The starting design is a 64-residue helical minibinder directed at the PqqA binding protein. Its modelled complex settles into no reliable arrangement, so we cannot say how it sits or which side chains meet the target.

Target: MNDATAIHAQSRPHLPRGVRLKRDEARGRWTLLAPERIFEVDDTAAAVLGLCDGERDLAGIVAELAARYSAPPAVIEKDVVAMLADLKAKRVLET

Starting binder: SNYMKRLIEAFKDIFFEILNESPEGEFDYEDMWSVVSKRLPGLSRAETRAVFRYVLEYELGGLQ

Predicted starting complex, target first:
Amino acid sequence: MNDATAIHAQSRPHLPRGVRLKRDEARGRWTLLAPERIFEVDDTAAAVLGLCDGERDLAGIVAELAARYSAPPAVIEKDVVAMLADLKAKRVLET
Amino acid sequence: SNYMKRLIEAFKDIFFEILNESPEGEFDYEDMWSVVSKRLPGLSRAETRAVFRYVLEYELGGLQ
């Protein structure tokens, strides 16, 4: 049972060394820059990743986003978990 | 040099061209090499990798 993509409630997600979230102001888009890889991310993903500071757990991330977007925490949590699991599987997020 | 400046700008143009056309919105060095080897055949694989890393880290990443 070694599911490297699992996101646990006590996880404190963060960007690994060498991975940076950057706003490309000239092109009006967000990029996630990794060693020898680049990803375009949307505004929602950028907001989630901006809270992945290694100090906040899942509940803290969800609470902040739910308040920010005036949205149900359960809906936010489902979307956040799916997104973080995908990014973890791509090795651009650590938990 | 003017050559390196133009090369960096060409790489940046290719970066965003690949991203715009990618259904997954992502690419890596191997995707870059595939394009560069066809468009800029004078560059070696080693040179392409070096410029790719530089553009990621310093041009897009903001490292000093």

All structures and binding effects here are computed rather than measured, and may be mistaken. Each mutant is made from, and compared with, the best design so far, which we call the parent sequence.

Changing glycine 61 to methionine, in the binder's third helix, leaves predicted binding about as it is. A long, greasy side chain appears where there was none, but neither version has a dependable position on the target. We keep glycine.

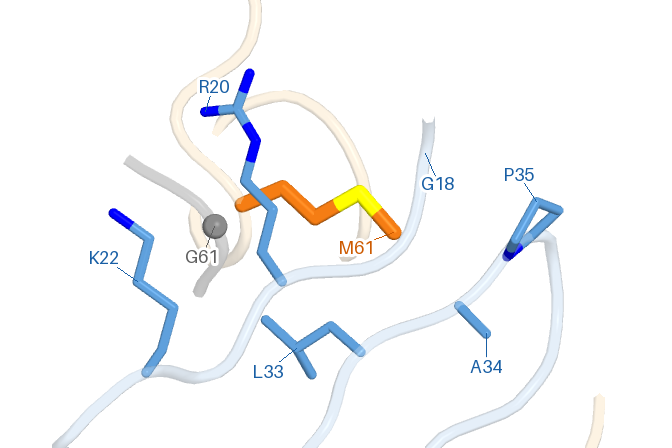
Glycine 61 to methionine, with the old residue in gray, the new in orange, and target residues including Arg20, Lys22 and Leu33 in blue. Here and below, any dashes link polar atoms that lie close in one sampled model; some don't hold up in repeat predictions, and the text doesn't count them.

For asparagine 20 to histidine, in the first helix, the direction of predicted binding is downward. A small amide gives way to a larger ring. With the placement uncertain before and after, no contact can be blamed.

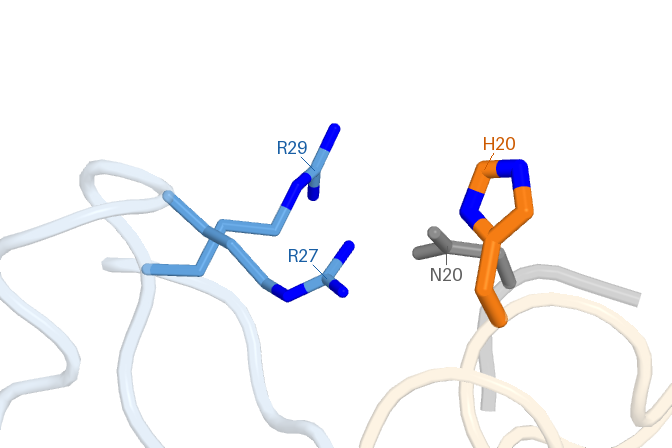
Asparagine 20 to histidine, with the target's Arg27 and Arg29.

The phenylalanine 27 to tyrosine mutant is predicted to engage the target less strongly than the parent sequence. This loop residue gains only a hydroxyl, and neither model is certain enough to show what that group meets.

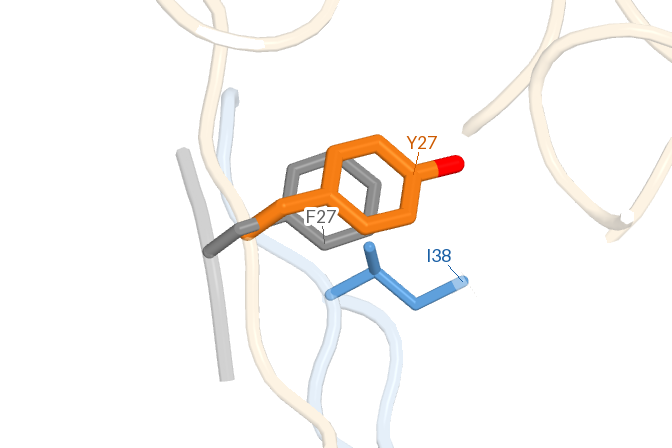
Phenylalanine 27 to tyrosine, with the target's Ile38.

The phenylalanine 52 to tyrosine mutant loses predicted affinity. Here the hydroxyl is added in the third helix. Such a group is costly to bury without a hydrogen-bond partner, although these unsettled complexes cannot tell us whether it is buried.

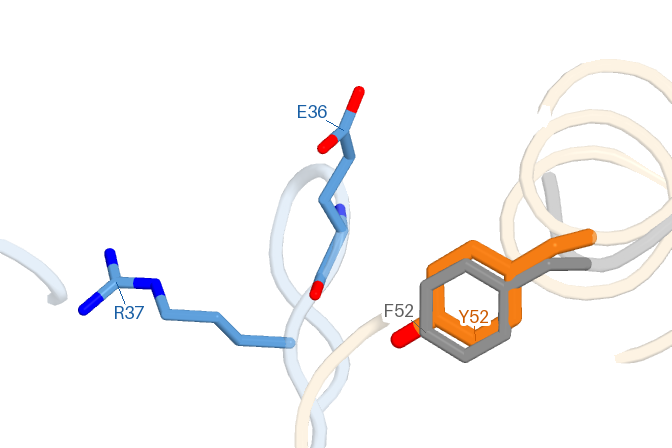
Phenylalanine 52 to tyrosine, with the target's Glu36 and Arg37.

Phenylalanine 52 to asparagine is likely a setback for modelled binding. Again there are no trustworthy contacts to read. Since both a small amide and a hydroxylated ring fall short, we may infer that the position prefers a nonpolar side chain.

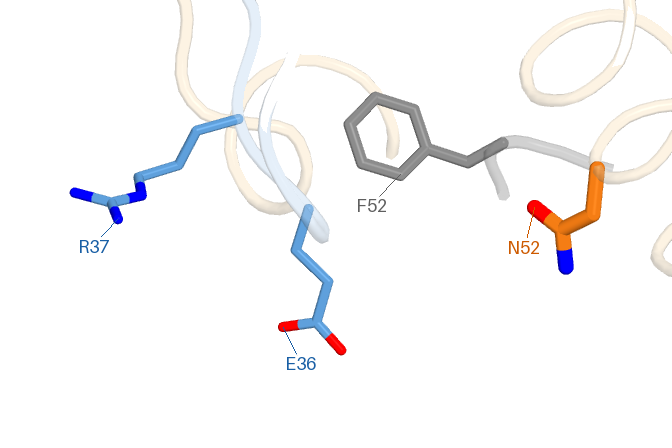
Phenylalanine 52 to asparagine, with the target's Glu36 and Arg37.

Phenylalanine 27 to aspartate yields a binder expected to grip less firmly than the parent sequence. The loop trades a hydrophobic ring for a short, charged group. The binder's position stays unresolved, and so does the cause.

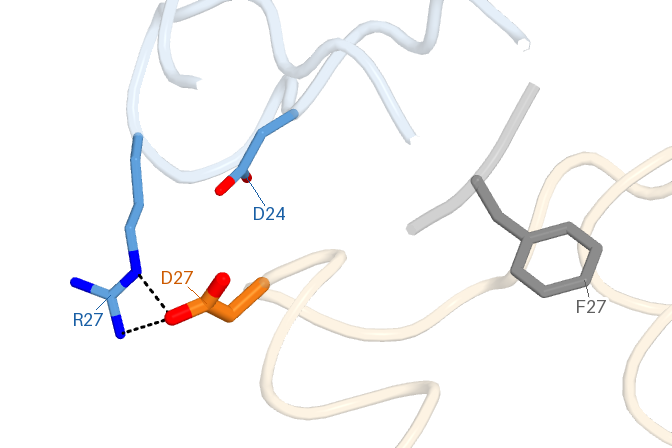
Phenylalanine 27 to aspartate, with the old binder overlaid on the new pose and the target's Asp24 and Arg27.

What leucine 63 to asparagine does to predicted binding is leave it roughly unchanged. This loop position near the chain's end seems indifferent to a polar replacement of similar size, at least while the binder lacks a defined seat. Leucine stays.

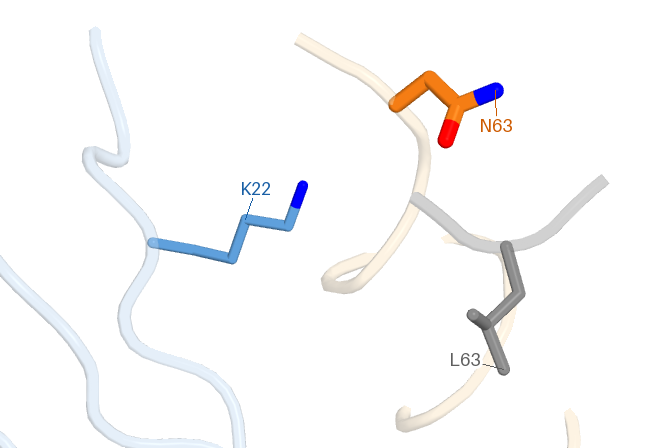
Leucine 63 to asparagine, with the old binder overlaid on the new pose and the target's Lys22.

With phenylalanine 16 to glutamine, computed binding moves downward. The first helix gives up a broad aromatic face for a flexible amide. Lost hydrophobic surface is a plausible reason, but neither model places the binder well enough to confirm it.

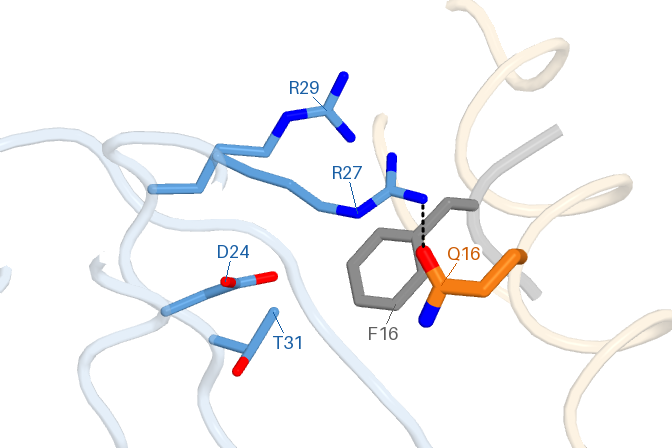
Phenylalanine 16 to glutamine, with the target's Asp24, Arg27, Arg29 and Thr31.

The asparagine 20 to aspartate mutant is predicted to engage the target far more strongly than the parent sequence. The binder now takes up a well-defined position against the target's strands and adjoining loops, and its Asp20 forms a salt bridge with the target's Arg29.

Asparagine and aspartate have nearly the same shape, so the negative charge is the likely cause, and histidine does not supply that charge either. The target's Glu40 lies close by, but attraction to the arginine apparently outweighs repulsion between the acids. This mutant becomes the parent sequence.

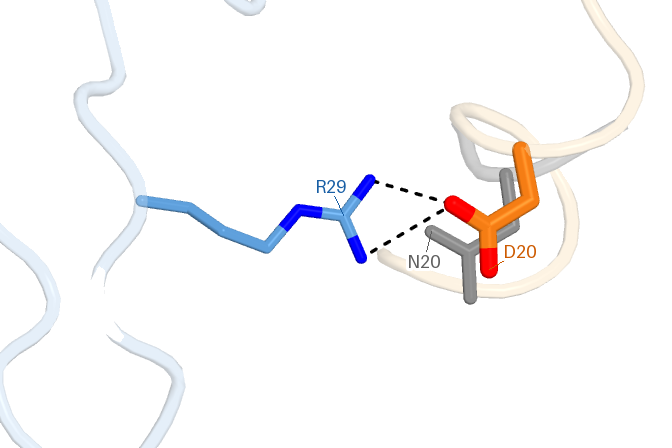
Asparagine 20 to aspartate, with the target's Arg29.

The aspartate 13 to leucine mutant gives up predicted affinity. In the parent sequence, Asp13 sits two helical turns from Asp20 and makes a salt bridge with Arg27 in a target loop. Leucine cannot pair with that charge and finds no lasting contact of its own, which probably accounts for the decline.

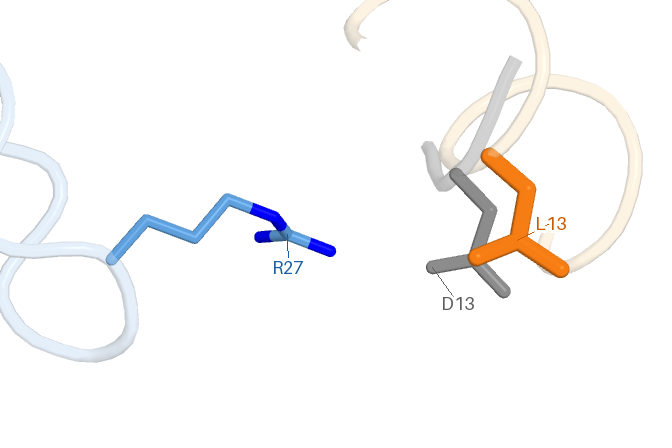
Aspartate 13 to leucine, with the target's Arg27.

Phenylalanine 52 to tyrosine, now made with Asp20 present, is likely a large setback for computed binding. The binder's Phe52 rests against the target's Glu36, whereas the tyrosine mutant can no longer be placed reliably. Even a glutamate offers nonpolar carbons for a ring to lean on, and the added hydroxyl may crowd that fit or be shut away from water.

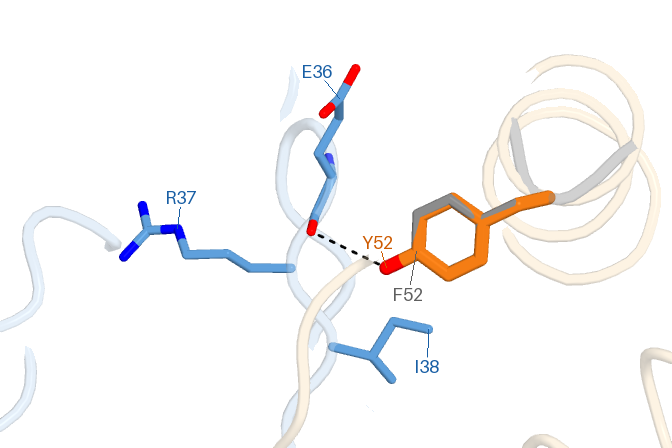
Phenylalanine 52 to tyrosine, with the target's Glu36, Arg37 and Ile38.

Phenylalanine 27 to tyrosine, also repeated with Asp20 present, yields a binder predicted to hold far less firmly. The binder's Phe27 makes a backbone-to-backbone hydrogen bond with the target's Ile38 and lays its ring against the same residue. With tyrosine, the defined arrangement is lost. A longer, more polar side chain plausibly suits this hydrophobic neighbour poorly and hinders the backbone pairing.

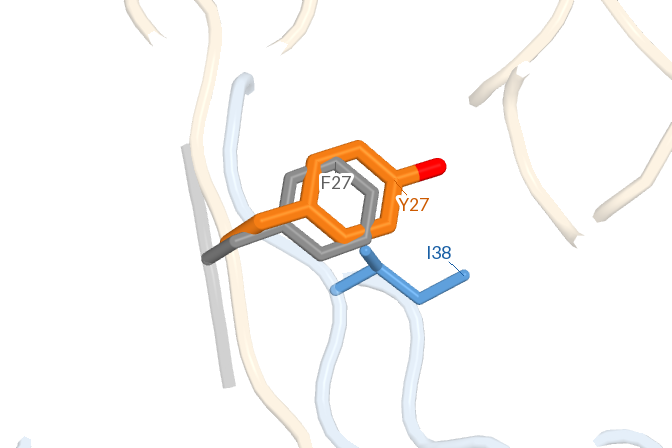
Phenylalanine 27 to tyrosine, beside the target's Ile38.

What glutamate 26 to aspartate does to predicted binding is weaken it sharply. In the binder's loop, Glu26 lies against the target's Phe39 and reaches Lys90, on a target helix, to make a salt bridge. Aspartate still touches Phe39 but loses the bridge. The charge is the same and the side chain is one methylene shorter, so reach appears to be the problem.

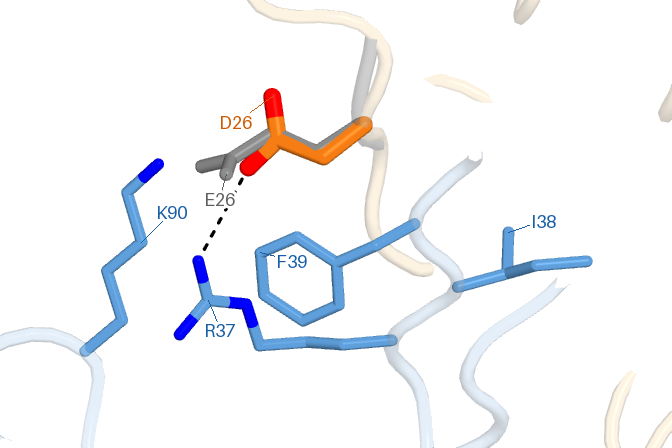
Glutamate 26 to aspartate, with the target's Arg37, Ile38, Phe39 and Lys90.

For phenylalanine 15 to leucine, modelled binding heads downward. Either side chain contacts the target's Ile38 from the first helix, so the differences lie elsewhere. The binder's Asp13 loses its bridge to the target's Arg27, and the binder's Phe16 comes away from the target's Asp24 and Thr31. A new contact between the binder's Arg49 and the target's Glu36 does not compensate. The larger ring may hold the helix where its neighbours can reach their partners.

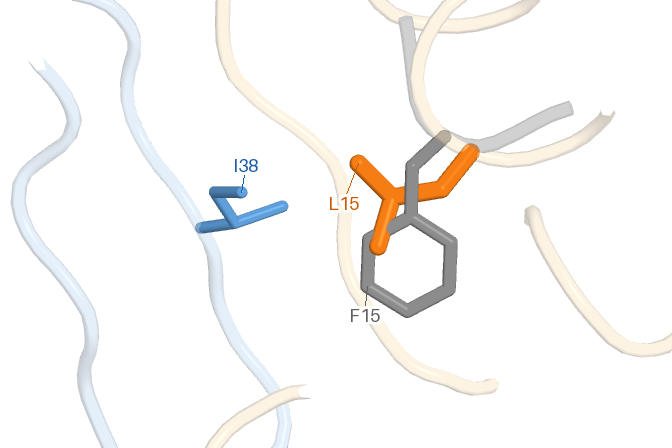
Phenylalanine 15 to leucine, with the target's Ile38.

The leucine 56 to glutamine mutant is expected to engage the target much less strongly than the parent sequence. From the binder's third helix, Leu56 nestles against the target's Glu36 and Ile38. Glutamine leaves the complex without a settled geometry, probably because its amide would have to shed water beside an isoleucine side chain that offers no hydrogen bonds.

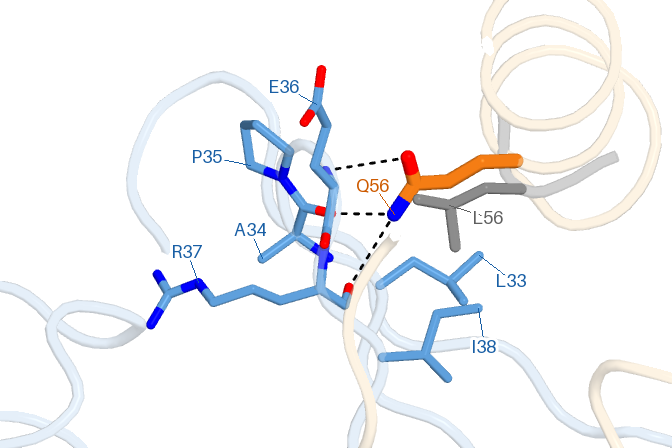
Leucine 56 to glutamine, with the target's stretch from Leu33 to Ile38.

The leucine 60 to isoleucine mutant loses a great deal of predicted affinity. Leu60, further along the same helix, touches the target's Leu33, and with isoleucine the binder's placement becomes uncertain. The two are equal in size, but isoleucine branches nearer the backbone and is less comfortable in a helix. Shape seems to matter here beyond hydrophobicity alone.

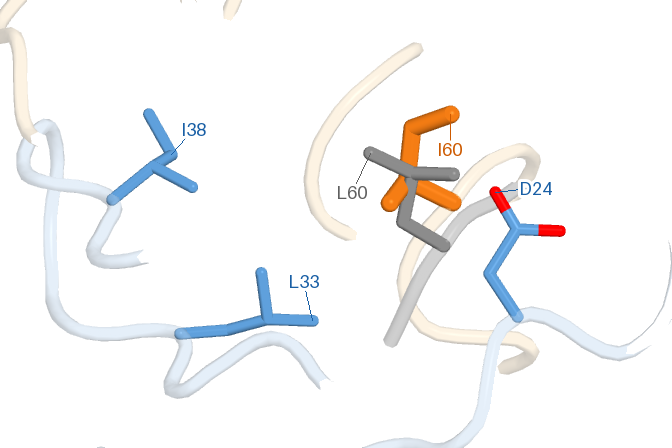
Leucine 60 to isoleucine, with the target's Asp24, Leu33 and Ile38.

Glycine 25 to isoleucine is predicted to be a severe setback. In the binder's loop, Gly25 pairs its backbone with that of the target's Glu40 through a hydrogen bond, while the mutant has no convincing position on the target. A bulky group branching right beside the main chain may keep the loop from taking the shape that this pairing needs.

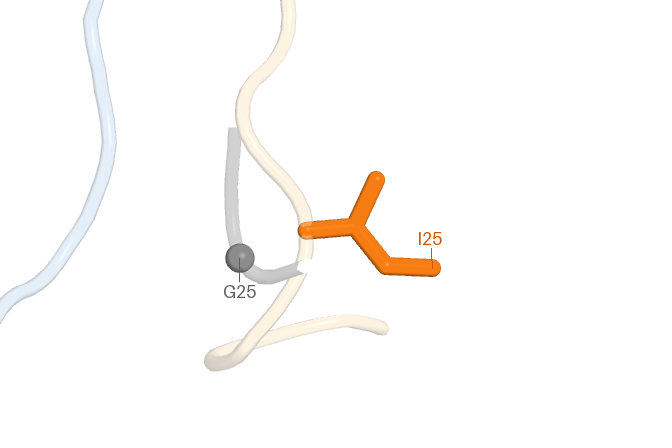
Glycine 25 to isoleucine, with no target residue near enough to be drawn.

Phenylalanine 27 to alanine yields a binder predicted to grip far more firmly than the parent sequence. The ring's contact with the target's Ile38 goes, but the backbone hydrogen bond remains, and the surrounding interface shifts. The binder's Leu19 now meets the target's Phe39, and the binder's Leu56 meets the target's Arg37. The salt bridge to the target's Lys90 passes from the binder's Glu26 to its Glu24. Meanwhile, the target's Glu36 loses a backbone hydrogen bond with the binder's Tyr29 and its packing against the binder's Arg53.

One reading is that a small side chain lets the binder settle more comfortably along the target strand. That fits tyrosine's poor showing, and the aspartate result, though from the starting sequence, suggests that the residue should also be uncharged. Ala27 joins Asp20 in the parent sequence.

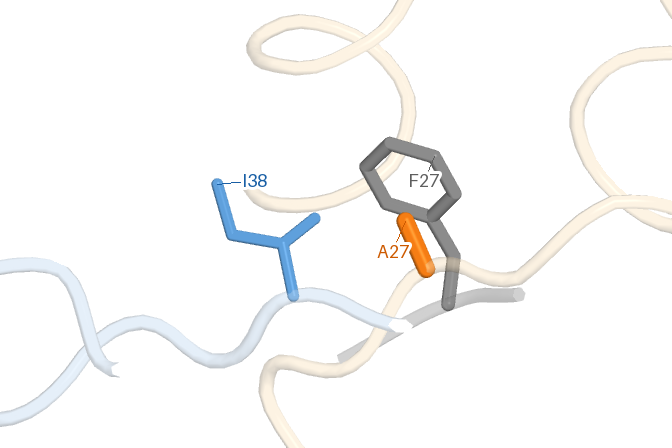
Phenylalanine 27 to alanine, with the target's Ile38.

What glycine 25 to lysine does to predicted binding is strengthen it. Lysine preserves the backbone hydrogen bond with the target's Glu40 and also lays its side chain against that residue. The opposite charges may help, although no salt bridge is seen. Unlike isoleucine, lysine is unbranched, which could explain why the loop accepts it, but the two were tried in different parent sequences. We carry Lys25 forward.

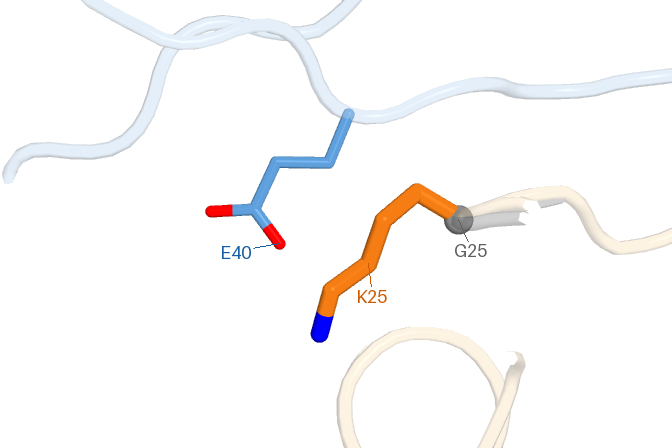
Glycine 25 to lysine, with the target's Glu40.

The best design of the series is: SNYMKRLIEAFKDIFFEILDESPEKEADYEDMWSVVSKRLPGLSRAETRAVFRYVLEYELGGLQ

It combines asparagine 20 to aspartate, phenylalanine 27 to alanine and glycine 25 to lysine. Its predicted binding is far better than that of the start, and its interface is modelled with confidence.

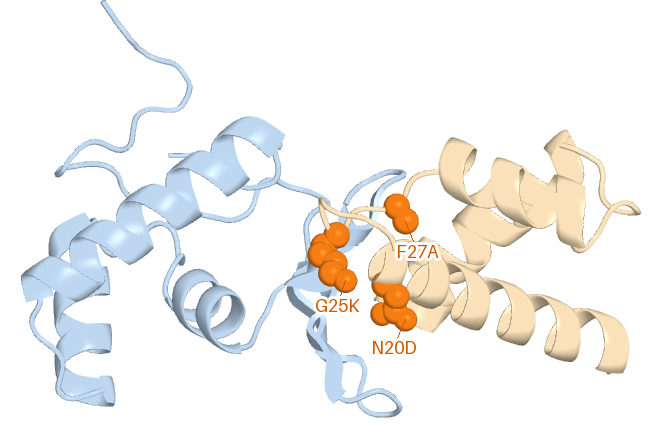
The whole final complex, with the target in pale blue, the binder in pale orange, and the binder's changed side chains Asp20, Lys25 and Ala27 as orange spheres.

What does this target want from a binder? In the first helix, the predictions favor acids at positions 13 and 20, facing the target's Arg27 and Arg29. Between them they favor large hydrophobic side chains: the binder's Phe15 against the target's Ile38, and its Phe16 across the target's Asp24, Arg27, Arg29 and Thr31. The binder's Leu19, which is never varied, covers the target's Ile38 to Glu40.

In the binder's loop, they favor backbone pairing with the target's Ile38 and Glu40, supported by lysine at position 25 and a small, nonpolar residue at 27. Glutamate is preferred to aspartate at 26, beside the target's Phe39, though that comparison predates Ala27 and the final model shows no bridge to the target's Lys90.

In the third helix, they favor phenylalanine at 52 and leucine at 56 against the target's Glu36 to Ile38, with leucine kept at 60. The binder's Arg49 and Arg53, also never varied, form salt bridges with the target's Glu36 in the final model. The predictions argue against removing the first helix's arginine-facing acids, shrinking the ring at 15, putting polar groups at 16, 52 or 56, using isoleucine at 25 or 60, and placing an aromatic ring or an acid at 27.